# Reading a minibinder's interface with ParB

The target is the bacterial chromosome partitioning protein ParB.

Target sequence: MRKQYHLSPGGRAFDAWDVDRLIRLSADLPVVEVPVSSFRELDTPHWWMPGDAPLTVNDVITHMRLVRDVDPAYPVILGSDGRVMDGMHRIARAVLEERETIRAVRFPVDPEPDVRNCRPEDLPYDDRPDRPGHP

Starting binder, the first template: RSRLERGDALNTKEGALEWMLYLLEQIFAPDPEEKERKLAEAEAILSSGKSAEEKARELYEVMRSSSVKKVHGVYRYHFYEAYLRLQ

All structures and binding changes here are computed predictions, not laboratory measurements.

## Helix 5 and its neighbours

Problem: Predict the consequence for target engagement of editing the binder from W to Y at position 19, R to F at 76 and H to Q at 78.

Solution: Much weaker predicted engagement, with no reliable pose. In the template, W19 (helix 2) and H78 (helix 5) both touch target P9 and F14, while R76 forms a salt bridge with target D52. Lost charge and ring surface could both matter. The template stays.

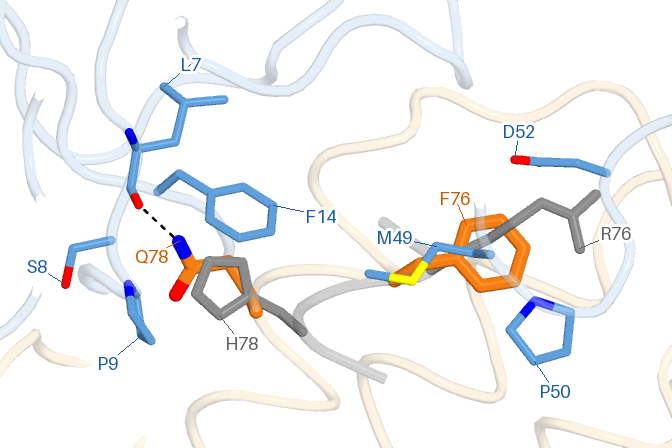
H78Q and R76F near target P9, F14, M49 and D52, with old side chains gray, new ones orange and target residues blue. Each close-up shows one of several predicted models, with close polar atoms joined by dashes; the description keeps to bonds found in a majority of the models.

Problem: True or false: R to K at position 76, H to W at 78 and Y to K at 80 would cost the binder some binding.

Solution: False; it is predicted to gain binding. K76 keeps the bridge to target D52 and adds a hydrogen bond to the G51 backbone. The larger W78 spreads across target L7, S8, P9 and F14, bonding to the L7 backbone. K80 bonds to the target P45 backbone and reaches M49, despite the like charge of nearby R40, which now pairs with binder E81. No edit can claim sole credit. This mutant becomes the template.

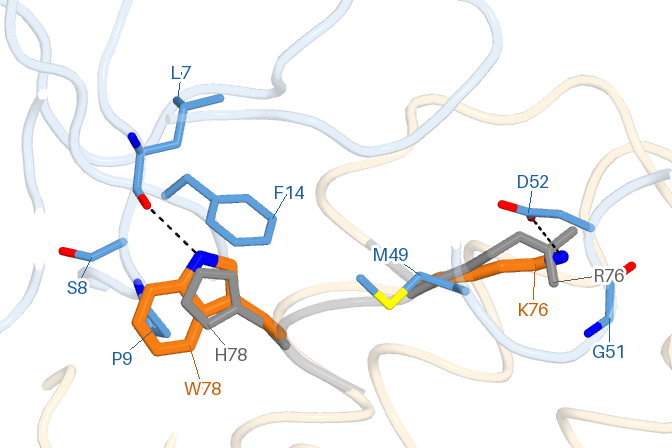
H78W and R76K beside target L7, S8, P9, F14, M49, G51 and D52.

Problem: Does the mutant with K to L at position 80 lose or gain affinity relative to the template?

Solution: It is predicted to lose a great deal, and cannot be placed with confidence. K80 lies along target P45 and M49 and donates a hydrogen bond to the P45 backbone. Leucine is shorter and has no polar tip, which may explain the loss. The template stays.

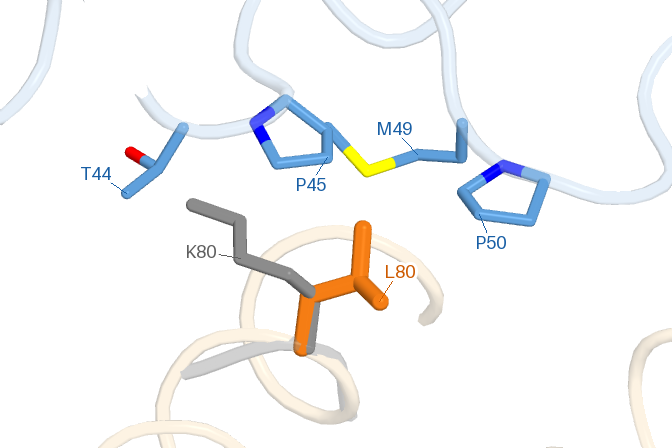
K80L laid onto the template's pose, near target T44, P45, M49 and P50.

Problem: After Y to N at position 60 and E to M at 81, how well does this binder bind?

Solution: Far less well, by prediction, with no dependable pose. Y60 in helix 4 rests against target P50, and E81 in helix 5 pairs with target R40. The edits remove a ring and a charge together, so their costs cannot be separated. Neither is kept.

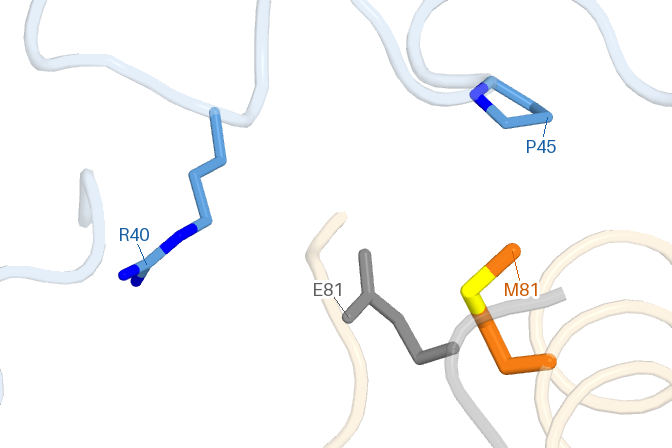
E81M near target R40 and P45.

## Helices 1 and 2 and the loop before helix 5

Problem: How do R to W at position 6 and W to F at 19 change affinity?

Solution: They are predicted to raise it. R6 in helix 1 has no stable contact, whereas W6 lies against target P9 and R12 and makes a backbone-to-backbone hydrogen bond with G11. Binder E5 also bonds to G11. F19 keeps target P9 and F14 but gives up A13. The new tryptophan surface is a plausible source of the gain, though it is not tested alone. Both edits enter the template.

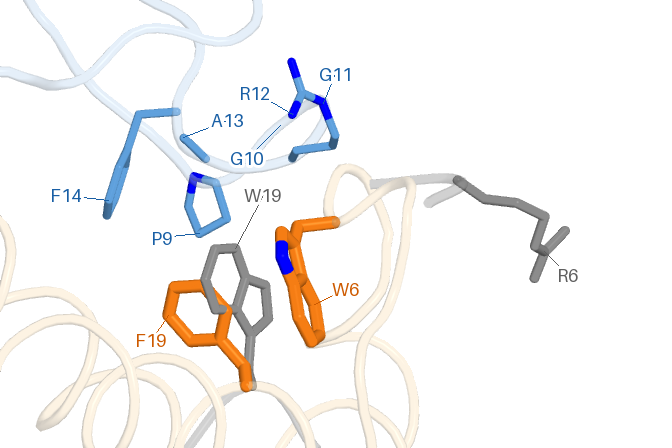
R6W and W19F beside target P9 through F14, with the old binder laid onto the new pose.

Problem: Does K to Q at position 69 give better affinity than the template has?

Solution: Yes, far better predicted affinity. K69, in the loop before helix 5, holds no lasting contact, while the neutral amide of Q69 hydrogen-bonds to the target A53 backbone. Elsewhere, binder W6 bonds to the target R12 backbone, binder L23 meets target F14 and binder H72 meets target E121, while a few other contacts fade. The new bond may be only part of the explanation. This mutant becomes the template.

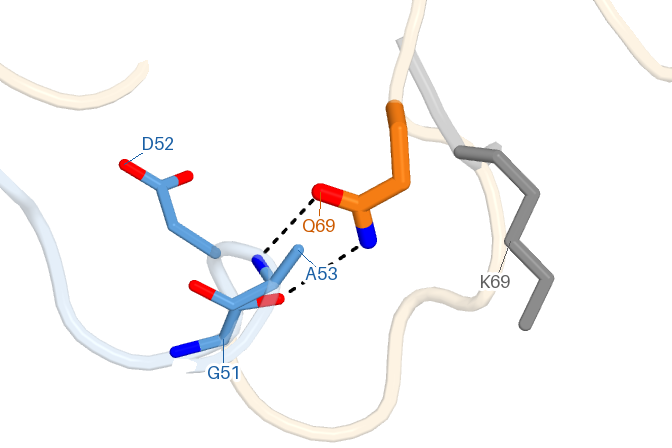
K69Q beside target G51, D52 and A53.

## Along the face of helix 5

Problem: Predict the consequence of F to Y at position 19 and Y to K at 75 for target engagement.

Solution: Much weaker predicted engagement, and the pose becomes uncertain. F19 touches target P9. Y75 lies against target F14, P120 and E121 and hydrogen-bonds to E121. Lysine could in principle pair with that glutamate, but it lacks the ring. The added hydroxyl at 19 may also contribute. The template stays.

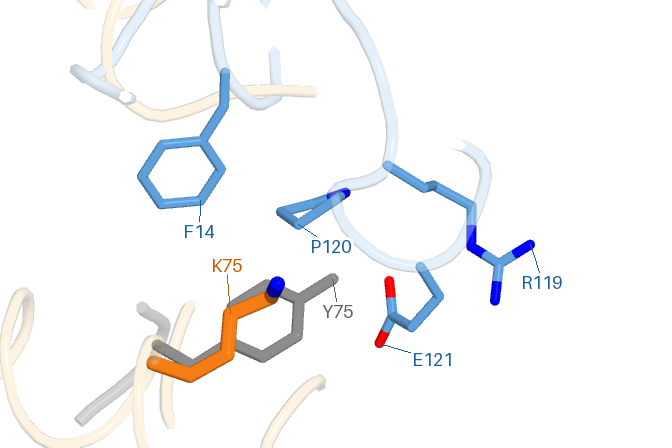
Y75K laid onto the template's pose, near target F14, R119, P120 and E121.

Problem: True or false: E to Q at position 5 and Y to L at 75 would cost the binder some binding.

Solution: True; a large loss is predicted. Q5, just before helix 1, touches target G11 as E5 does. L75 keeps only target F14, giving up P120 and E121, and binder H72 also loses E121. This suggests that tyrosine's reach and hydroxyl matter beyond simple hydrophobicity. The template stays.

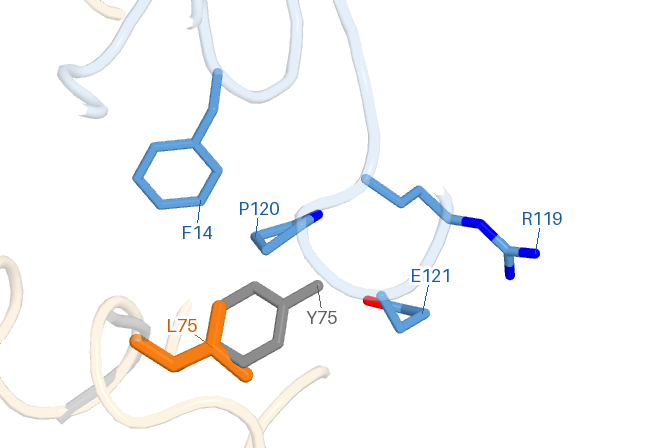
Y75L near target F14, R119, P120 and E121.

Problem: Does the mutant with Y to I at position 77 and W to F at 78 lose or gain affinity?

Solution: It loses heavily in the prediction. I77 preserves the contacts with target H46 and M49. F78 retains target P9 and F14 but loses S8, R83 and the L7 hydrogen bond, as might be expected of a smaller ring with no NH. Binder Y60 and R64 also leave target P50. Neither edit is kept.

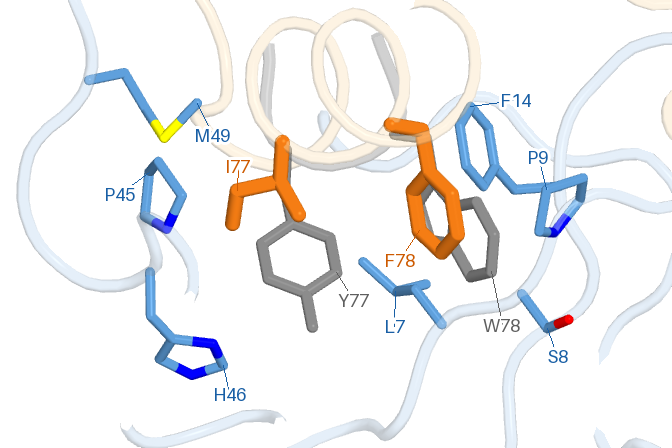
W78F and Y77I near target L7, S8, P9, F14, H46 and M49.

Problem: After E to M at position 81 alone, how well does this binder bind?

Solution: Far less well, according to the prediction. E81 now forms salt bridges with both target R40 and R83, while neutral M81 finds no lasting partner. This isolated edit suggests that the arginines call for a negative charge, and it could account for the earlier loss alongside the edit at 60. The template stays.

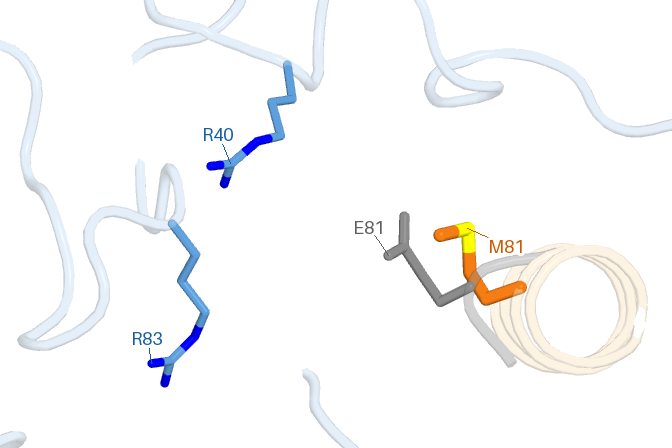
E81M near target R40 and R83.

## Around the target's T44 to A53 loop

Problem: How do G to S at position 7, K to T at 76 and L to M at 84 change affinity?

Solution: They are predicted to lower it sharply. Position 7 in helix 1 only grazes target P9 either way. T76, short and uncharged, loses target M49 and the D52 salt bridge, while M84 in helix 5 loses target T44. The missing bridge is a likely but unproven cause. The template stays.

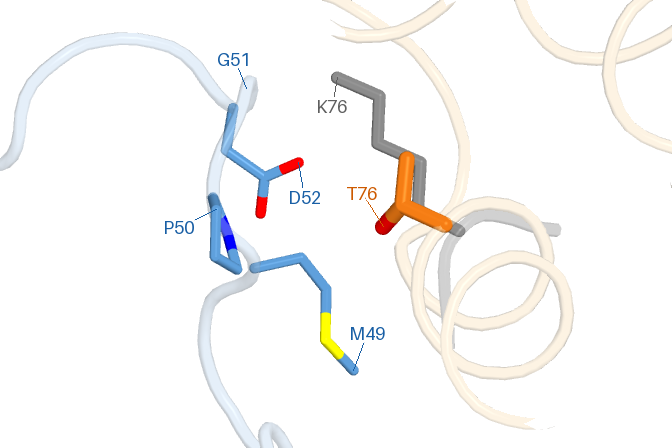
K76T near target M49, P50, G51 and D52.

Problem: Do M to Q at position 63 and K to H at 76 give better affinity than the template has?

Solution: No, far poorer predicted affinity. Position 63 in helix 4 just brushes target P50 in both versions. H76 touches target M49 and P50 and bonds to the P50 backbone, but loses the D52 bridge. Binder Y60 and R64 also lose P50. The new bond apparently cannot replace a charge pair. The template stays.

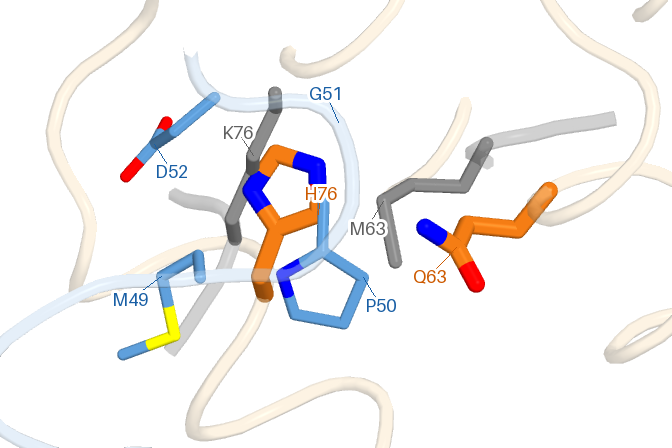
K76H and M63Q near target M49, P50, G51 and D52.

Problem: Predict the consequence of R to T at position 64 and L to Q at 84 for target engagement.

Solution: Probably little change in predicted engagement. T64 in helix 4 still meets target P50, and Q84 only skims target T44 and P45. The hydrogen bonds from binder Q69 and W78 to the target backbone disappear without evident cost, so neither bond alone seems to explain its residue's value. The template stays.

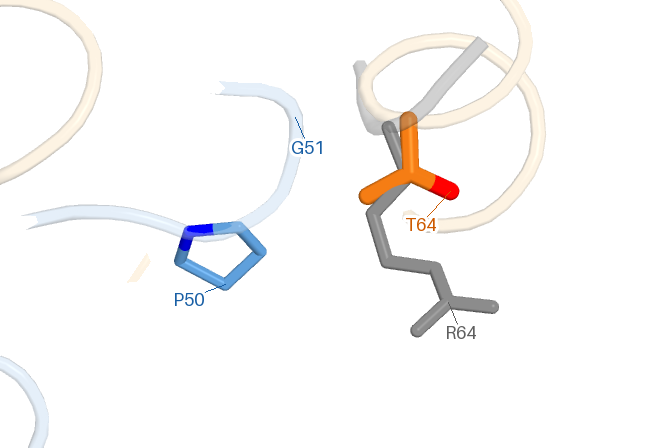
R64T near target P50 and G51.

Problem: True or false: R to K at position 64 and L to I at 84 would cost the binder some binding.

Solution: False; predicted binding is about the same. These conservative edits keep K64 against target P50 and I84 against target T44. Binder R3 comes near the like-charged target R12 without apparent penalty. With no gain, the template stays.

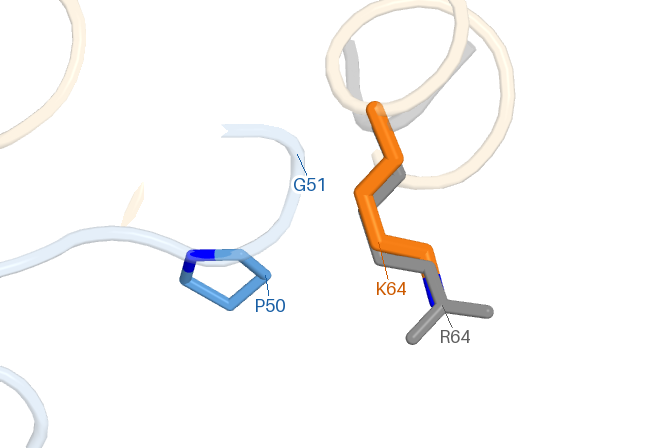
R64K near target P50 and G51.

## Helix 5 and the target's strands and loops

Problem: Does the mutant with W to I at position 78 lose or gain affinity?

Solution: A large loss is predicted. I78 still touches target L7, S8, P9 and F14, but loses R83 and the L7 hydrogen bond. The pose shifts, and binder L23, Y60 and Q69 lose contacts. Tryptophan's broad, flat ring seems to seat the binder in a way that a branched side chain cannot. The template stays.

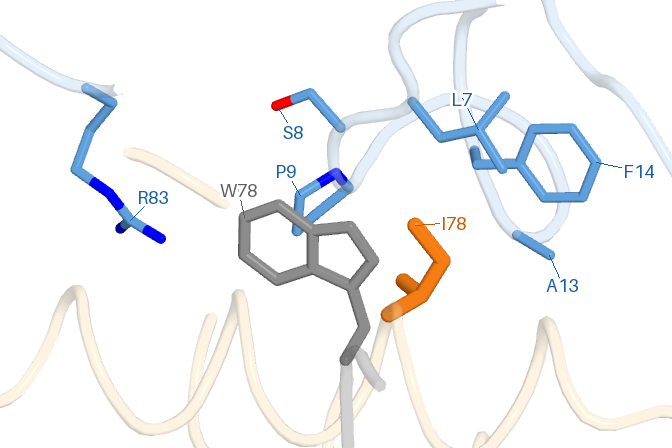
W78I near target L7, S8, P9, F14 and R83.

Problem: After F to V at position 19, V to I at 74 and K to E at 80, how well does this binder bind?

Solution: Much less well, as modelled. The smaller V19 loses target P9, while I74 keeps target L7, F14 and P120. E80 removes the like-charge pairing with target R40, but loses M49 and cannot donate a hydrogen bond to the P45 backbone. Positions 19 and 80 are the likelier causes. The template stays.

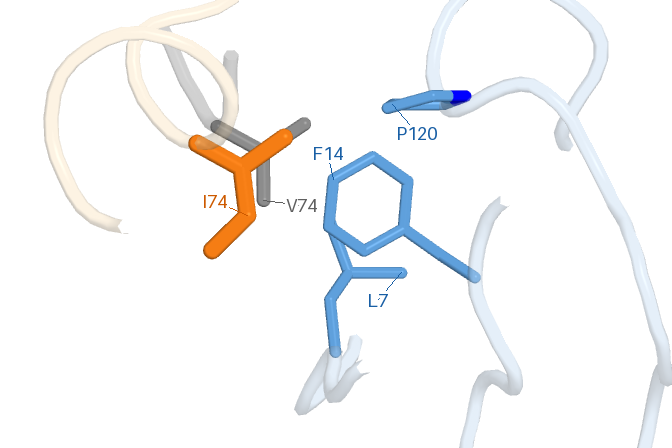
V74I against target L7, F14 and P120.

Problem: How do Y to S at position 75 and K to R at 80 change affinity?

Solution: They greatly lower predicted affinity, leaving no trustworthy pose. Serine has a hydroxyl but lacks the ring that spans target F14, P120 and E121. Arginine keeps the charge that K80 carries beside target P45, with a bulkier tip. Position 75 fits the earlier losses, though R80 may share the blame. The template stays.

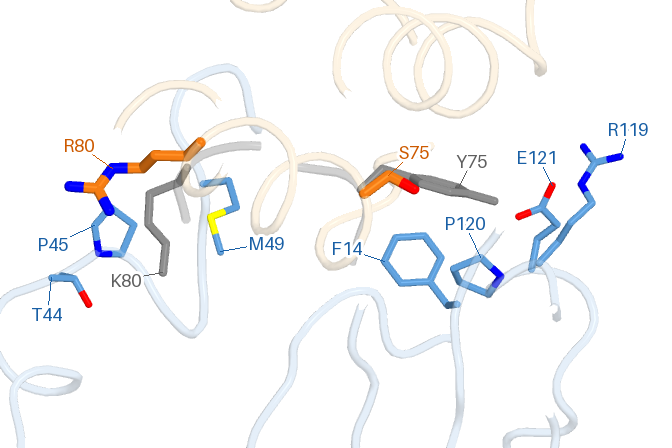
K80R and Y75S near target F14, P45, M49, P120 and E121.

Problem: Do S to D at position 2, L to V at 10 and Y to W at 77 give better affinity than the template has?

Solution: No, poorer predicted affinity. D2, near the binder's N-terminus, loses a hydrogen bond to target R12, and the shorter V10 in helix 1 hardly reaches target P9. W77 keeps target H46 and M49 and adds a bond to H46, while binder H72 loses its bond to target Y125. The losses appear to outweigh the gain, and the template stays.

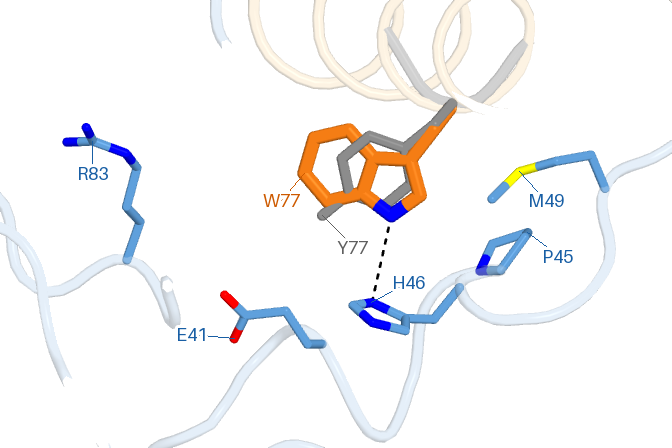
Y77W near target E41, P45, H46, M49 and R83.

## What ParB wants from a binder

The best design carries R to W at position 6, W to F at 19, K to Q at 69, R to K at 76, H to W at 78 and Y to K at 80. It is predicted to bind far better than the starting binder, with a confidently modelled interface.

Final sequence: RSRLEWGDALNTKEGALEFMLYLLEQIFAPDPEEKERKLAEAEAILSSGKSAEEKARELYEVMRSSSVQKVHGVYKYWFKEAYLRLQ

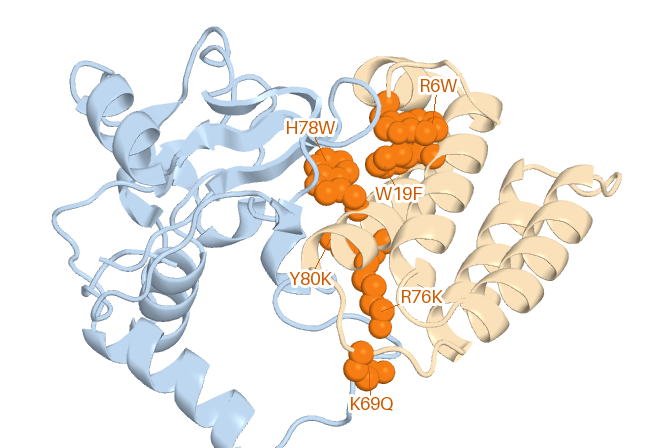
The whole final complex, with the target pale blue, the binder pale orange and side chains that differ from the start as orange spheres.

The predictions favor an interface carried by binder helix 5. They favor tryptophan at 78 across target L7 to P9 and F14, and tyrosine at 75 spanning target F14, P120 and E121. They also favor a positive charge at 76 for target D52, a negative charge at 81 for target R40 and R83, and lysine at 80 along target P45 and M49. Beyond that helix, they favor glutamine at 69 beside target A53, and the pairing of W6 and F19 around target P9. Binder positions 64 and 84 tolerate the substitutions tried.

Single edits argue against isoleucine at 78, leucine at 80 and methionine at 81. Combined edits suggest, less firmly, avoiding loss of the ring at 75 or the charge at 76.